# Fitting a helical minibinder to a fly phosphatase

A binder for this site had to cover exposed aromatic and aliphatic side chains while accommodating the charged groups among them. Burying a tryptophan or leucine is generally favorable, but stripping water from a neighboring aspartate or arginine carries a cost unless a polar partner takes its place. The target was a low molecular weight phosphotyrosine protein phosphatase from Diptera, and the binder was a helical protein of 84 residues.

Target sequence: MKILFVCLANTCRSPMAEAVMRHLLAKEPALGWTVDSAAIADWNVGGLPNARSLEVLRGNGLKSRHISRQIRREDFYEFDFILGMDESNLYDLRKLAPQDCRARIELLGKYRMEEADRIIVDPYFEKGIRGFKRCYNQIVVCCRNFIEQNRTACSGQDDSNYFGVLCPD

Starting binder sequence: MDFNLSKKDKENLYIIYSKMSKLSYDELKKEFKKIAKGFTKETFKNYYKFFEDVAKNSKFEFIRKNAKKLYKIAKEIEIERDKQ

Modelled complex:
Amino acid sequence: MKILFVCLANTCRSPMAEAVMRHLLAKEPALGWTVDSAAIADWNVGGLPNARSLEVLRGNGLKSRHISRQIRREDFYEFDFILGMDESNLYDLRKLAPQDCRARIELLGKYRMEEADRIIVDPYFEKGIRGFKRCYNQIVVCCRNFIEQNRTACSGQDDSNYFGVLCPD
Amino acid sequence: MDFNLSKKDKENLYIIYSKMSKLSYDELKKEFKKIAKGFTKETFKNYYKFFEDVAKNSKFEFIRKNAKKLYKIAKEIEIERDKQ
């Protein structure tokens, strides 16, 4: 399965989500899933993740070497899931998607099972690191639940039988 | 890609683009007015160059349309300011 995380500039939330998901998937290498991230906008293409995102990741033993890129038309065919962080991302993604889009376009926060609000709010303009830590904690929960719920979605591939991720029933 | 846009200009673009999907034309113009309060004629010109480049070169019609909208809004703001 191929997963693409998207936010406005690909500097704060989506590179953080990519790093978290890559770490979680490294614990289940037999899934063979891959992850990337991209921006809606192009003004930060070629840039590194926000320093506060990198600080939060480092504090949790993670890192990112991601180079910001803009989403491409090919992404809508190459990825199985394209996951936005907030409603603006989701709106833009649906406007960008071709009519024959292969990818499932969803809100990452959809996988917050116990929360009424499923928005990972952009922390960019918040002072300090607290907003970025909040996003990190939300992203970890969502990525973990995403893997749990979609592990059986690979049932069209024999690797689901390989991992024992089959539904017991 | 670098249209003489400062770090502050990129932050301003971040603010505007983050709100576009939630705002009407008039509401978006009001937000852009707040950001543009201190703009010189040269600053406006740099934003025009950026929006024109996006409007010409993006492979996504939606992104081109958004850049054209922002160009129009910025132009209206500058014109209204010049009349004062």
């Amino acid at each position: 399965m191929k997963i693409l995380f998207v936010c406005l500039a690909n500097t704060c939330r989506s590179p953080m989500a990519e790093a978290v998901m890559r770490h979680l998937l490294a614990k289940e290498p037999a899934l063979g899933w891959t992850v990337d991230s991209a921006a809606i906008a192009d003004w930060n293409v070629g840039g590194l993740p926000n320093a506060r995102s990198l600080e939060v990741l480092r504090g949790n033993g993670l890192k990112s070497r991601h180079i910001s890129r803009q989403i491409r038309r090919e992404d809508f065919y190459e990825f199985d899931f394209i996951l936005g962080m907030d409603e603006s991302n989701l709106y833009d993604l649906r406007k960008l998607a071709p009519q024959d889009c292969r990818a499932r376009i969803e809100l990452l926060g959809k996988y917050r099972m116990e929360e009424a609000d499923r928005i990972i709010v952009d922390p960019y303009f918040e002072k300090g690191i607290r907003g970025f830590k909040r996003c990190y904690n939300q992203i970890v929960v969502c990525c973990r639940n995403f893997i749990e719920q979609n592990r059986t979605a690979c049932s069209g591939q024999d690797d689901s039988n390989y991992f024992g991720v089959l539904c017991p029933d | 890609m670098d249209f003489n846009l400062s770090k502050k200009d990129k932050e301003n673009l971040y603010i505007i683009y983050s709100k576009m999907s939630k705002l009407s034309y008039d509401e978006l113009k009001k937000e852009f007015k707040k950001i543009a309060k201190g703009f010189t004629k040269e600053t406006f010109k740099n934003y025009y160059k950026f929006f024109e480049d996006v409007a010409k070169n993006s492979k996504f019609e939606f992104i081109r349309k958004n850049a054209k909208k922002l160009y129009k809004i910025a132009k209206e703001i500058e014109i209204e300011r010049d009349k004062q």

Every structure and every statement about binding here came from computation, not measurement.

In the starting model, binder helix 1 lay across target loops carrying Leu8, Trp43, Asp122, Tyr124 and Phe125, and binder Phe50, on helix 3, also touched Trp43. Binder Phe60, in a loop, and Phe62 and Ile63, on helix 4, met a second patch around target Leu96. Each variant was made from the best design so far, called the incumbent, and compared with it.

## 1. Y17L

The Y17L variant was predicted to bind worse than the starting design. Binder Tyr17, on helix 1, had packed against target Leu8 and Trp43. Leucine reached both, but binder Leu13 lost its own contact with Trp43. A broad ring may have completed the surface around the target's indole better than a shorter, branched side chain could. The starting design remained the incumbent.

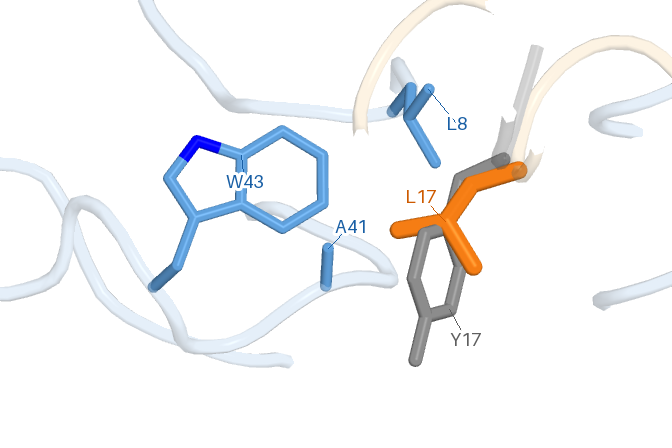
Y17L is shown beside target Leu8, Ala41 and Trp43, with the old side chain in gray, the new one in orange and target residues in blue. These views use one predicted model apiece and draw its polar contacts as dashes; the description keeps to bonds found in a majority of the models.

## 2. L13I/F62H

With L13I/F62H, predicted affinity fell sharply. Binder Leu13 had rested on target Trp43, and binder Phe62 had lain against Tyr91, Asp92, Lys95 and Leu96. The variant could not be placed reliably on the target, so its contacts were unknown. Isoleucine branches closer to the backbone than leucine, and histidine is smaller and more polar than phenylalanine. Either mutation could have spoiled nonpolar packing, and neither was kept.

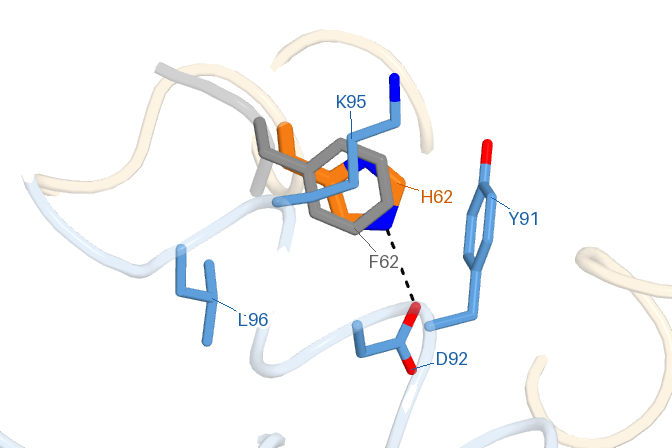
F62H is shown with target Tyr91, Asp92, Lys95 and Leu96.

## 3. I63L

The I63L mutation was predicted to stabilize the complex. Both the old and new side chains, on binder helix 4, packed against target Leu96. The contact changes occurred on helix 1: binder Lys10 gained a hydrogen bond to the backbone of target Trp43, while binder Tyr14 left Tyr124 and binder Ser21 lost its hydrogen bond to Ser88.

Leucine generally suits a helix better than isoleucine and may have let the binder settle differently, although the local contacts did not explain the gain. This variant became the incumbent.

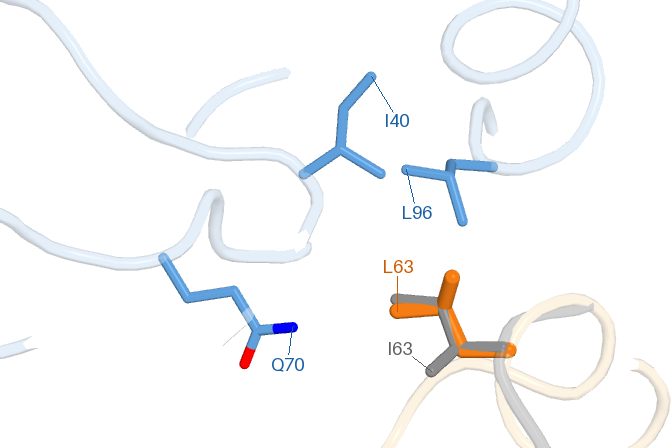
I63L is shown with target Ile40, Gln70 and Leu96.

## 4. M1G/K59E

Computed binding went up again with M1G/K59E. Binder position 1 made no persistent contact with the target before or after mutation. In the binder loop, Lys59 had only grazed target Arg73, another positive residue. Glu59 formed a salt bridge with that arginine, made hydrogen bonds with it involving the backbone of each residue, and packed against Arg72 and Arg73.

Charge complementarity was the likeliest explanation, even though the new carboxylate lay near target Glu74. The two mutations were not tested separately, however, and both passed into the new incumbent.

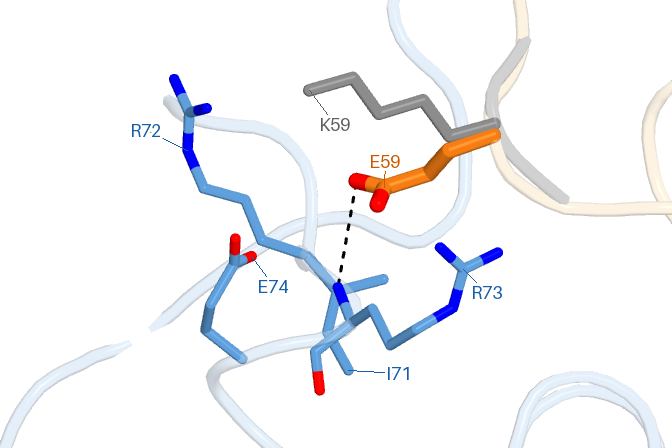
K59E is shown with target Ile71, Arg72, Arg73 and Glu74.

## 5. Y14F/S21A

Y14F/S21A left predicted affinity essentially unchanged. Binder Tyr14 had packed among target Leu8, Ala9, Trp43, Asp122 and Phe125, with hydrogen bonds to Arg13 and Asp122. Phenylalanine lost those bonds and the Ala9 contact but retained the other packing. Farther along helix 1, Ala21 touched target Tyr91 as serine had.

The tyrosine hydroxyl thus appeared dispensable, perhaps because its hydrogen bonds only repaid the cost of removing it from water. The incumbent was retained.

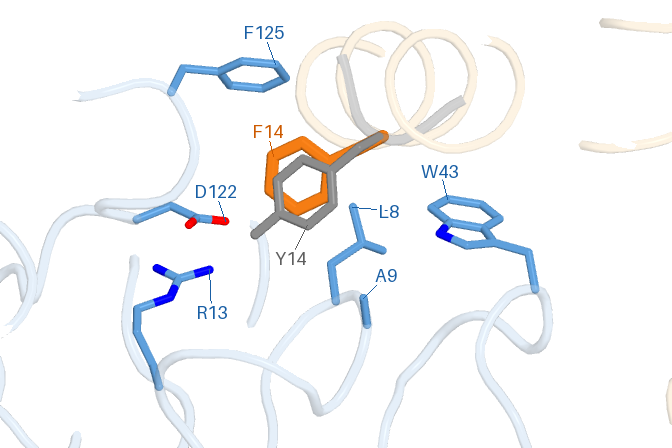
Y14F is shown with target Leu8, Ala9, Arg13, Trp43, Asp122 and Phe125.

## 6. F60L

The F60L variant was predicted to bind far worse. From the binder loop, Phe60 had fitted among target Ile71, Arg72, Arg73, Phe76 and Leu96. With leucine there, no dependable binding arrangement emerged, and the mutation was dropped.

Hydrophobicity alone was evidently insufficient. A flat aromatic ring can pack against both another ring and the long side chains of arginines, and leucine probably filled this space poorly.

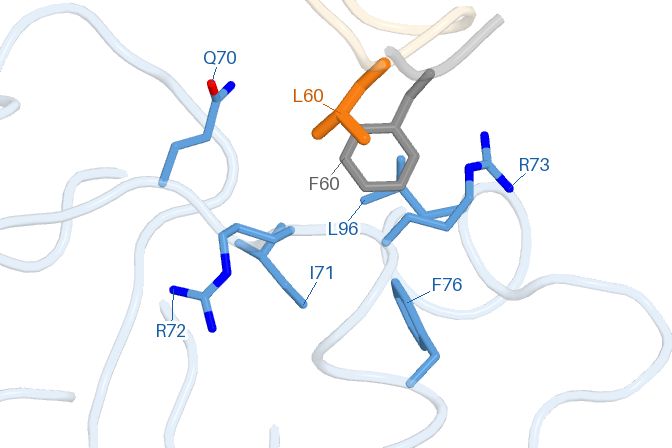
F60L is shown with target Gln70, Ile71, Arg72, Arg73, Phe76 and Leu96.

## 7. L13Q

L13Q was predicted to destabilize the complex severely. Binder Gln13 still touched target Trp43, but it offered a polar amide where leucine had offered hydrocarbon. Along helix 1, hydrogen bonds were lost from Lys10 to the target Trp43 backbone, from Tyr14 to target Arg13, and from the Ser18 backbone to target Ser88. Renewed contacts of binder Tyr14 with Tyr124 and binder Ser21 with Ser88 did not compensate.

A well-fitted nonpolar residue at position 13 seemed to help seat the whole helix. The incumbent kept its leucine.

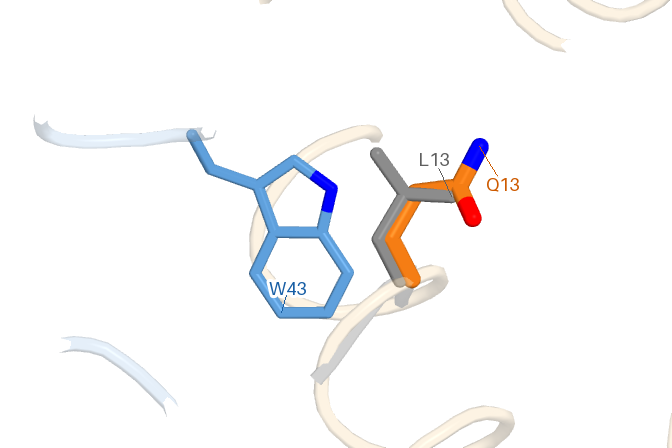
L13Q is shown with target Trp43.

## 8. K10N/Y14W

Computed binding went down steeply with K10N/Y14W, and the binder adopted a different pose. Binder Lys10 had packed on target Trp43 and bonded to its backbone. Asn10 instead bonded to the backbone of target Asp122 and Phe125 and packed on Phe125 and Glu126. Binder Trp14 touched target Leu8, Asp122, Tyr124 and Phe125 and bonded to the Asp122 backbone, but lacked tyrosine's contacts with Ala9, Arg13 and Trp43.

Both positions had therefore left Trp43. The bulkier ring, the loss of lysine's reach, or both could have displaced the helix. The variant was discarded.

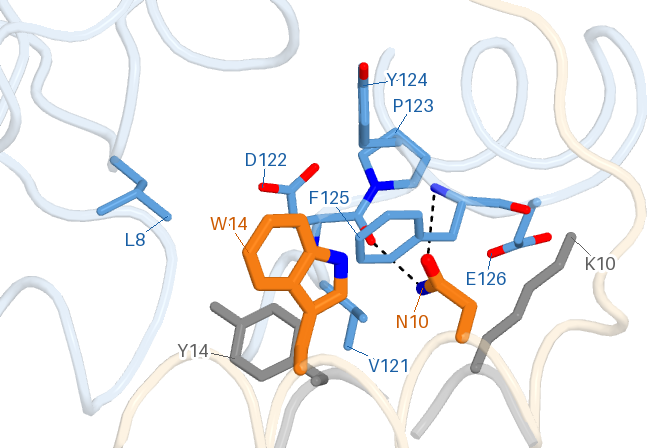
K10N/Y14W is shown with the old binder laid onto the new pose, beside target Leu8, Val121, Asp122, Pro123, Tyr124, Phe125 and Glu126.

## 9. F60D

Predicted affinity dropped greatly with F60D. The packing of binder Phe60 around target Phe76 and Leu96 gave way to a model too uncertain to assign contacts. Although target Arg72 and Arg73 bordered this position, aspartate was probably too small and too costly to bury among the nonpolar residues. As with leucine, the result pointed to a need for the ring, and Phe60 stayed.

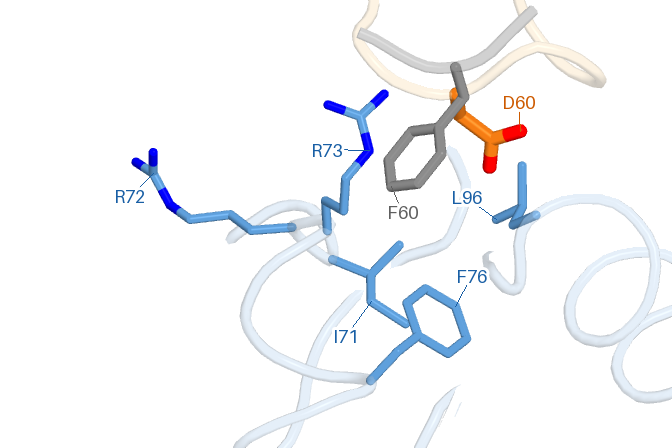
F60D is shown with the variant laid onto the earlier design's pose, beside target Ile71, Arg72, Arg73, Phe76 and Leu96.

## 10. E11T/E59S

The E11T/E59S variant was predicted to bind much worse than the incumbent. On binder helix 1, Thr11 preserved glutamate's hydrogen bond and packing with target Tyr124 but no longer reached Phe125. Binder Ser59 kept only a backbone hydrogen bond to target Arg73, giving up the salt bridge and packing. Binder Tyr14 regained Tyr124, while the hydrogen bonds from binder Lys10, Tyr14 and Ser18 that had broken with L13Q broke again.

The result was consistent with a useful charge pair at position 59, but the shorter residue at position 11 could also have contributed. Both glutamates were retained.

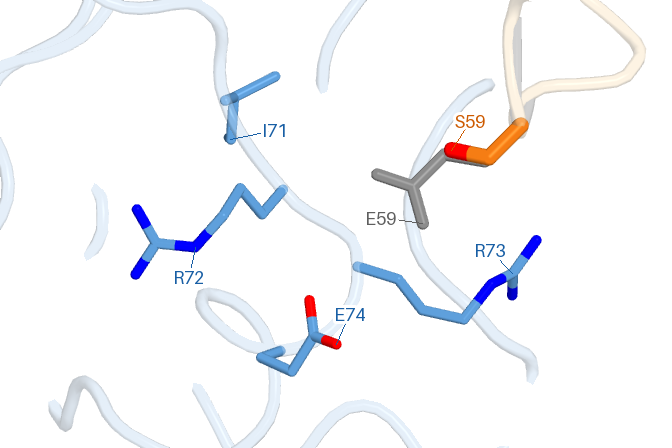
E59S is shown with target Ile71, Arg72, Arg73 and Glu74.

## 11. Y17T/F60Y

Y17T/F60Y was predicted to destabilize the complex greatly. No trustworthy pose was obtained, so the new contacts could not be described. Threonine removed the binder ring that had covered target Leu8 and Trp43, while tyrosine added a hydroxyl to the binder ring lodged beside Phe76 and Leu96. Because Y17L alone had already lowered predicted affinity, this variant could not establish whether Tyr60 was itself harmful. The incumbent stood.

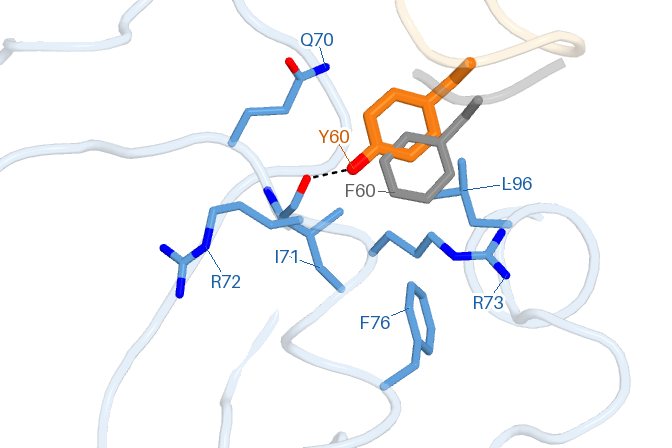
F60Y is shown with target Gln70, Ile71, Arg72, Arg73, Phe76 and Leu96.

## 12. Y14H/F50Y

Predicted affinity rose with Y14H/F50Y. Binder His14 kept the packing on target Leu8, Trp43 and Asp122 and a hydrogen bond to Asp122, while giving up Ala9, Arg13 and Phe125. On binder helix 3, Tyr50 preserved phenylalanine's packing on target Asp42 and Trp43 and added a hydrogen bond to Asp42.

Each ring now combined contact with the tryptophan and a polar partner for an aspartate, a plausible fit to this mixed surface. The gain could not be assigned to either mutation alone, and both were carried into the new incumbent.

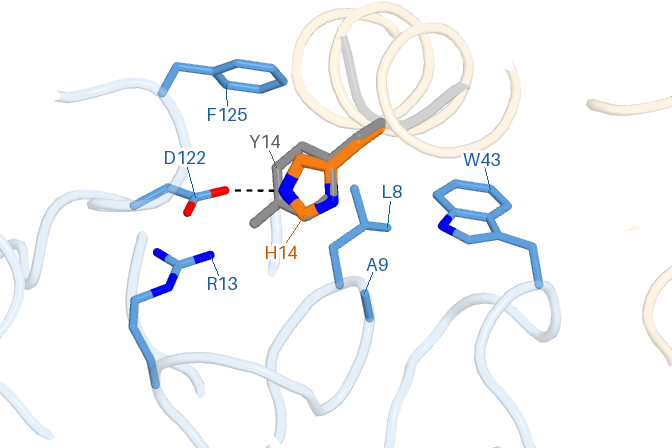
Y14H is shown with target Leu8, Ala9, Arg13, Trp43, Asp122 and Phe125.

## 13. I15Y/N66Q

Computed binding stayed about level with I15Y/N66Q. Binder Tyr15 packed on target Phe125 as isoleucine had, and Gln66, on helix 4, brushed target Asp92 where asparagine had made no lasting contact. Binder His14 gained packing on Tyr124 and Phe125, and binder Ser21 bonded to Ser88. Binder Glu11, however, lost its hydrogen bond to Tyr124 and its contact with Phe125. These exchanges may have canceled, and neither mutation was adopted.

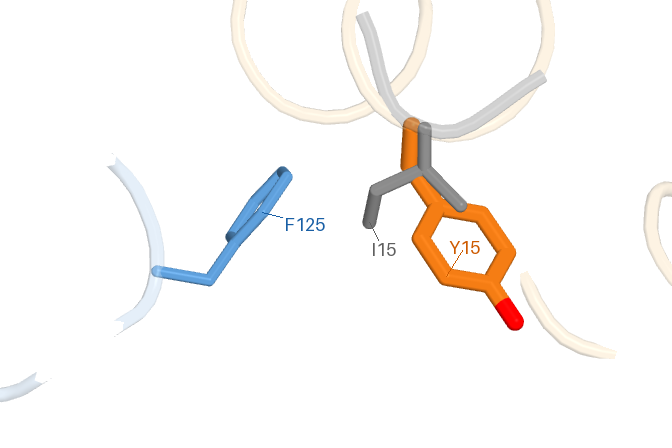
I15Y is shown with target Phe125.

## 14. S21N

The S21N variant was predicted to bind about as well as the incumbent. Binder Asn21 kept serine's contact with target Tyr91 and added hydrogen bonds to Ser88 and Asp92, while the backbone of binder Ser18 lost its bond to Ser88. Such bonds may simply have replaced bonds to water. Together with the earlier alanine variant, this suggested a tolerant position, and serine remained.

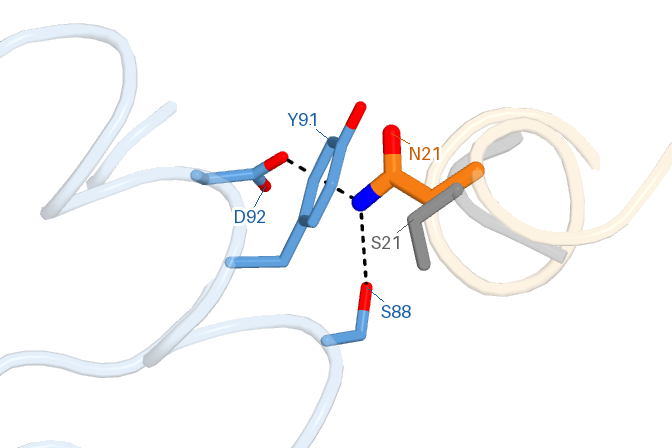
S21N is shown with target Ser88, Tyr91 and Asp92.

## 15. K22Y/N66Q

With K22Y/N66Q, predicted affinity hardly moved. Binder Lys22, on helix 1, had no stable target contact, whereas Tyr22 packed on target Glu87 and Ser88 and bonded to the Ser88 backbone. Binder Gln66 again only skimmed Asp92, which also gained a hydrogen bond from binder Ser21. Extending the interface over this polar margin apparently offered little net benefit, and the incumbent was kept.

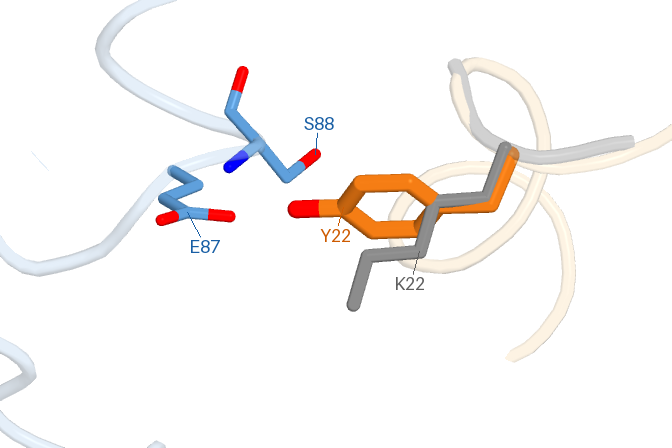
K22Y is shown with target Glu87 and Ser88.

## What the target wanted from a binder

The best design was variant 12, which carried M1G/Y14H/F50Y/K59E/I63L. It was predicted to bind far better than the starting design, and its interface was modeled with confidence.

Final binder sequence: GDFNLSKKDKENLHIIYSKMSKLSYDELKKEFKKIAKGFTKETFKNYYKYFEDVAKNSEFEFLRKNAKKLYKIAKEIEIERDKQ

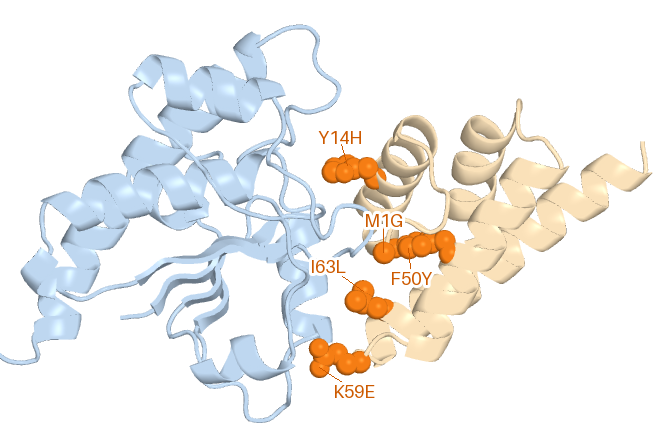
The final complex is shown with the target in pale blue, the binder in pale orange and the side chains that differ from the start as orange spheres.

The predictions favored close packing on two target patches. Around Trp43 and Leu8, they favored leucine at binder position 13 and a tyrosine ring at 17, with Lys10 reaching the tryptophan's backbone. The best combination placed histidine at 14 and tyrosine at 50, each hydrogen-bonded to a target aspartate. Binder Glu11 and Ile15 covered the adjacent Tyr124 and Phe125.

Around target Phe76 and Leu96, the predictions favored phenylalanine at binder position 60 and leucine over isoleucine at 63, with Phe62 retained alongside. An acidic residue appeared to suit position 59, facing target Arg73, although that preference rested on paired mutations.

The clearest things to avoid were loss of the ring at binder position 60 or 17 and a polar amide at 13. Tryptophan at 14 and histidine at 62 were suspect, but each was tested only with another mutation. Larger side chains at 15, 21, 22 and 66 brought no clear gain in predicted affinity, even when they added hydrogen bonds.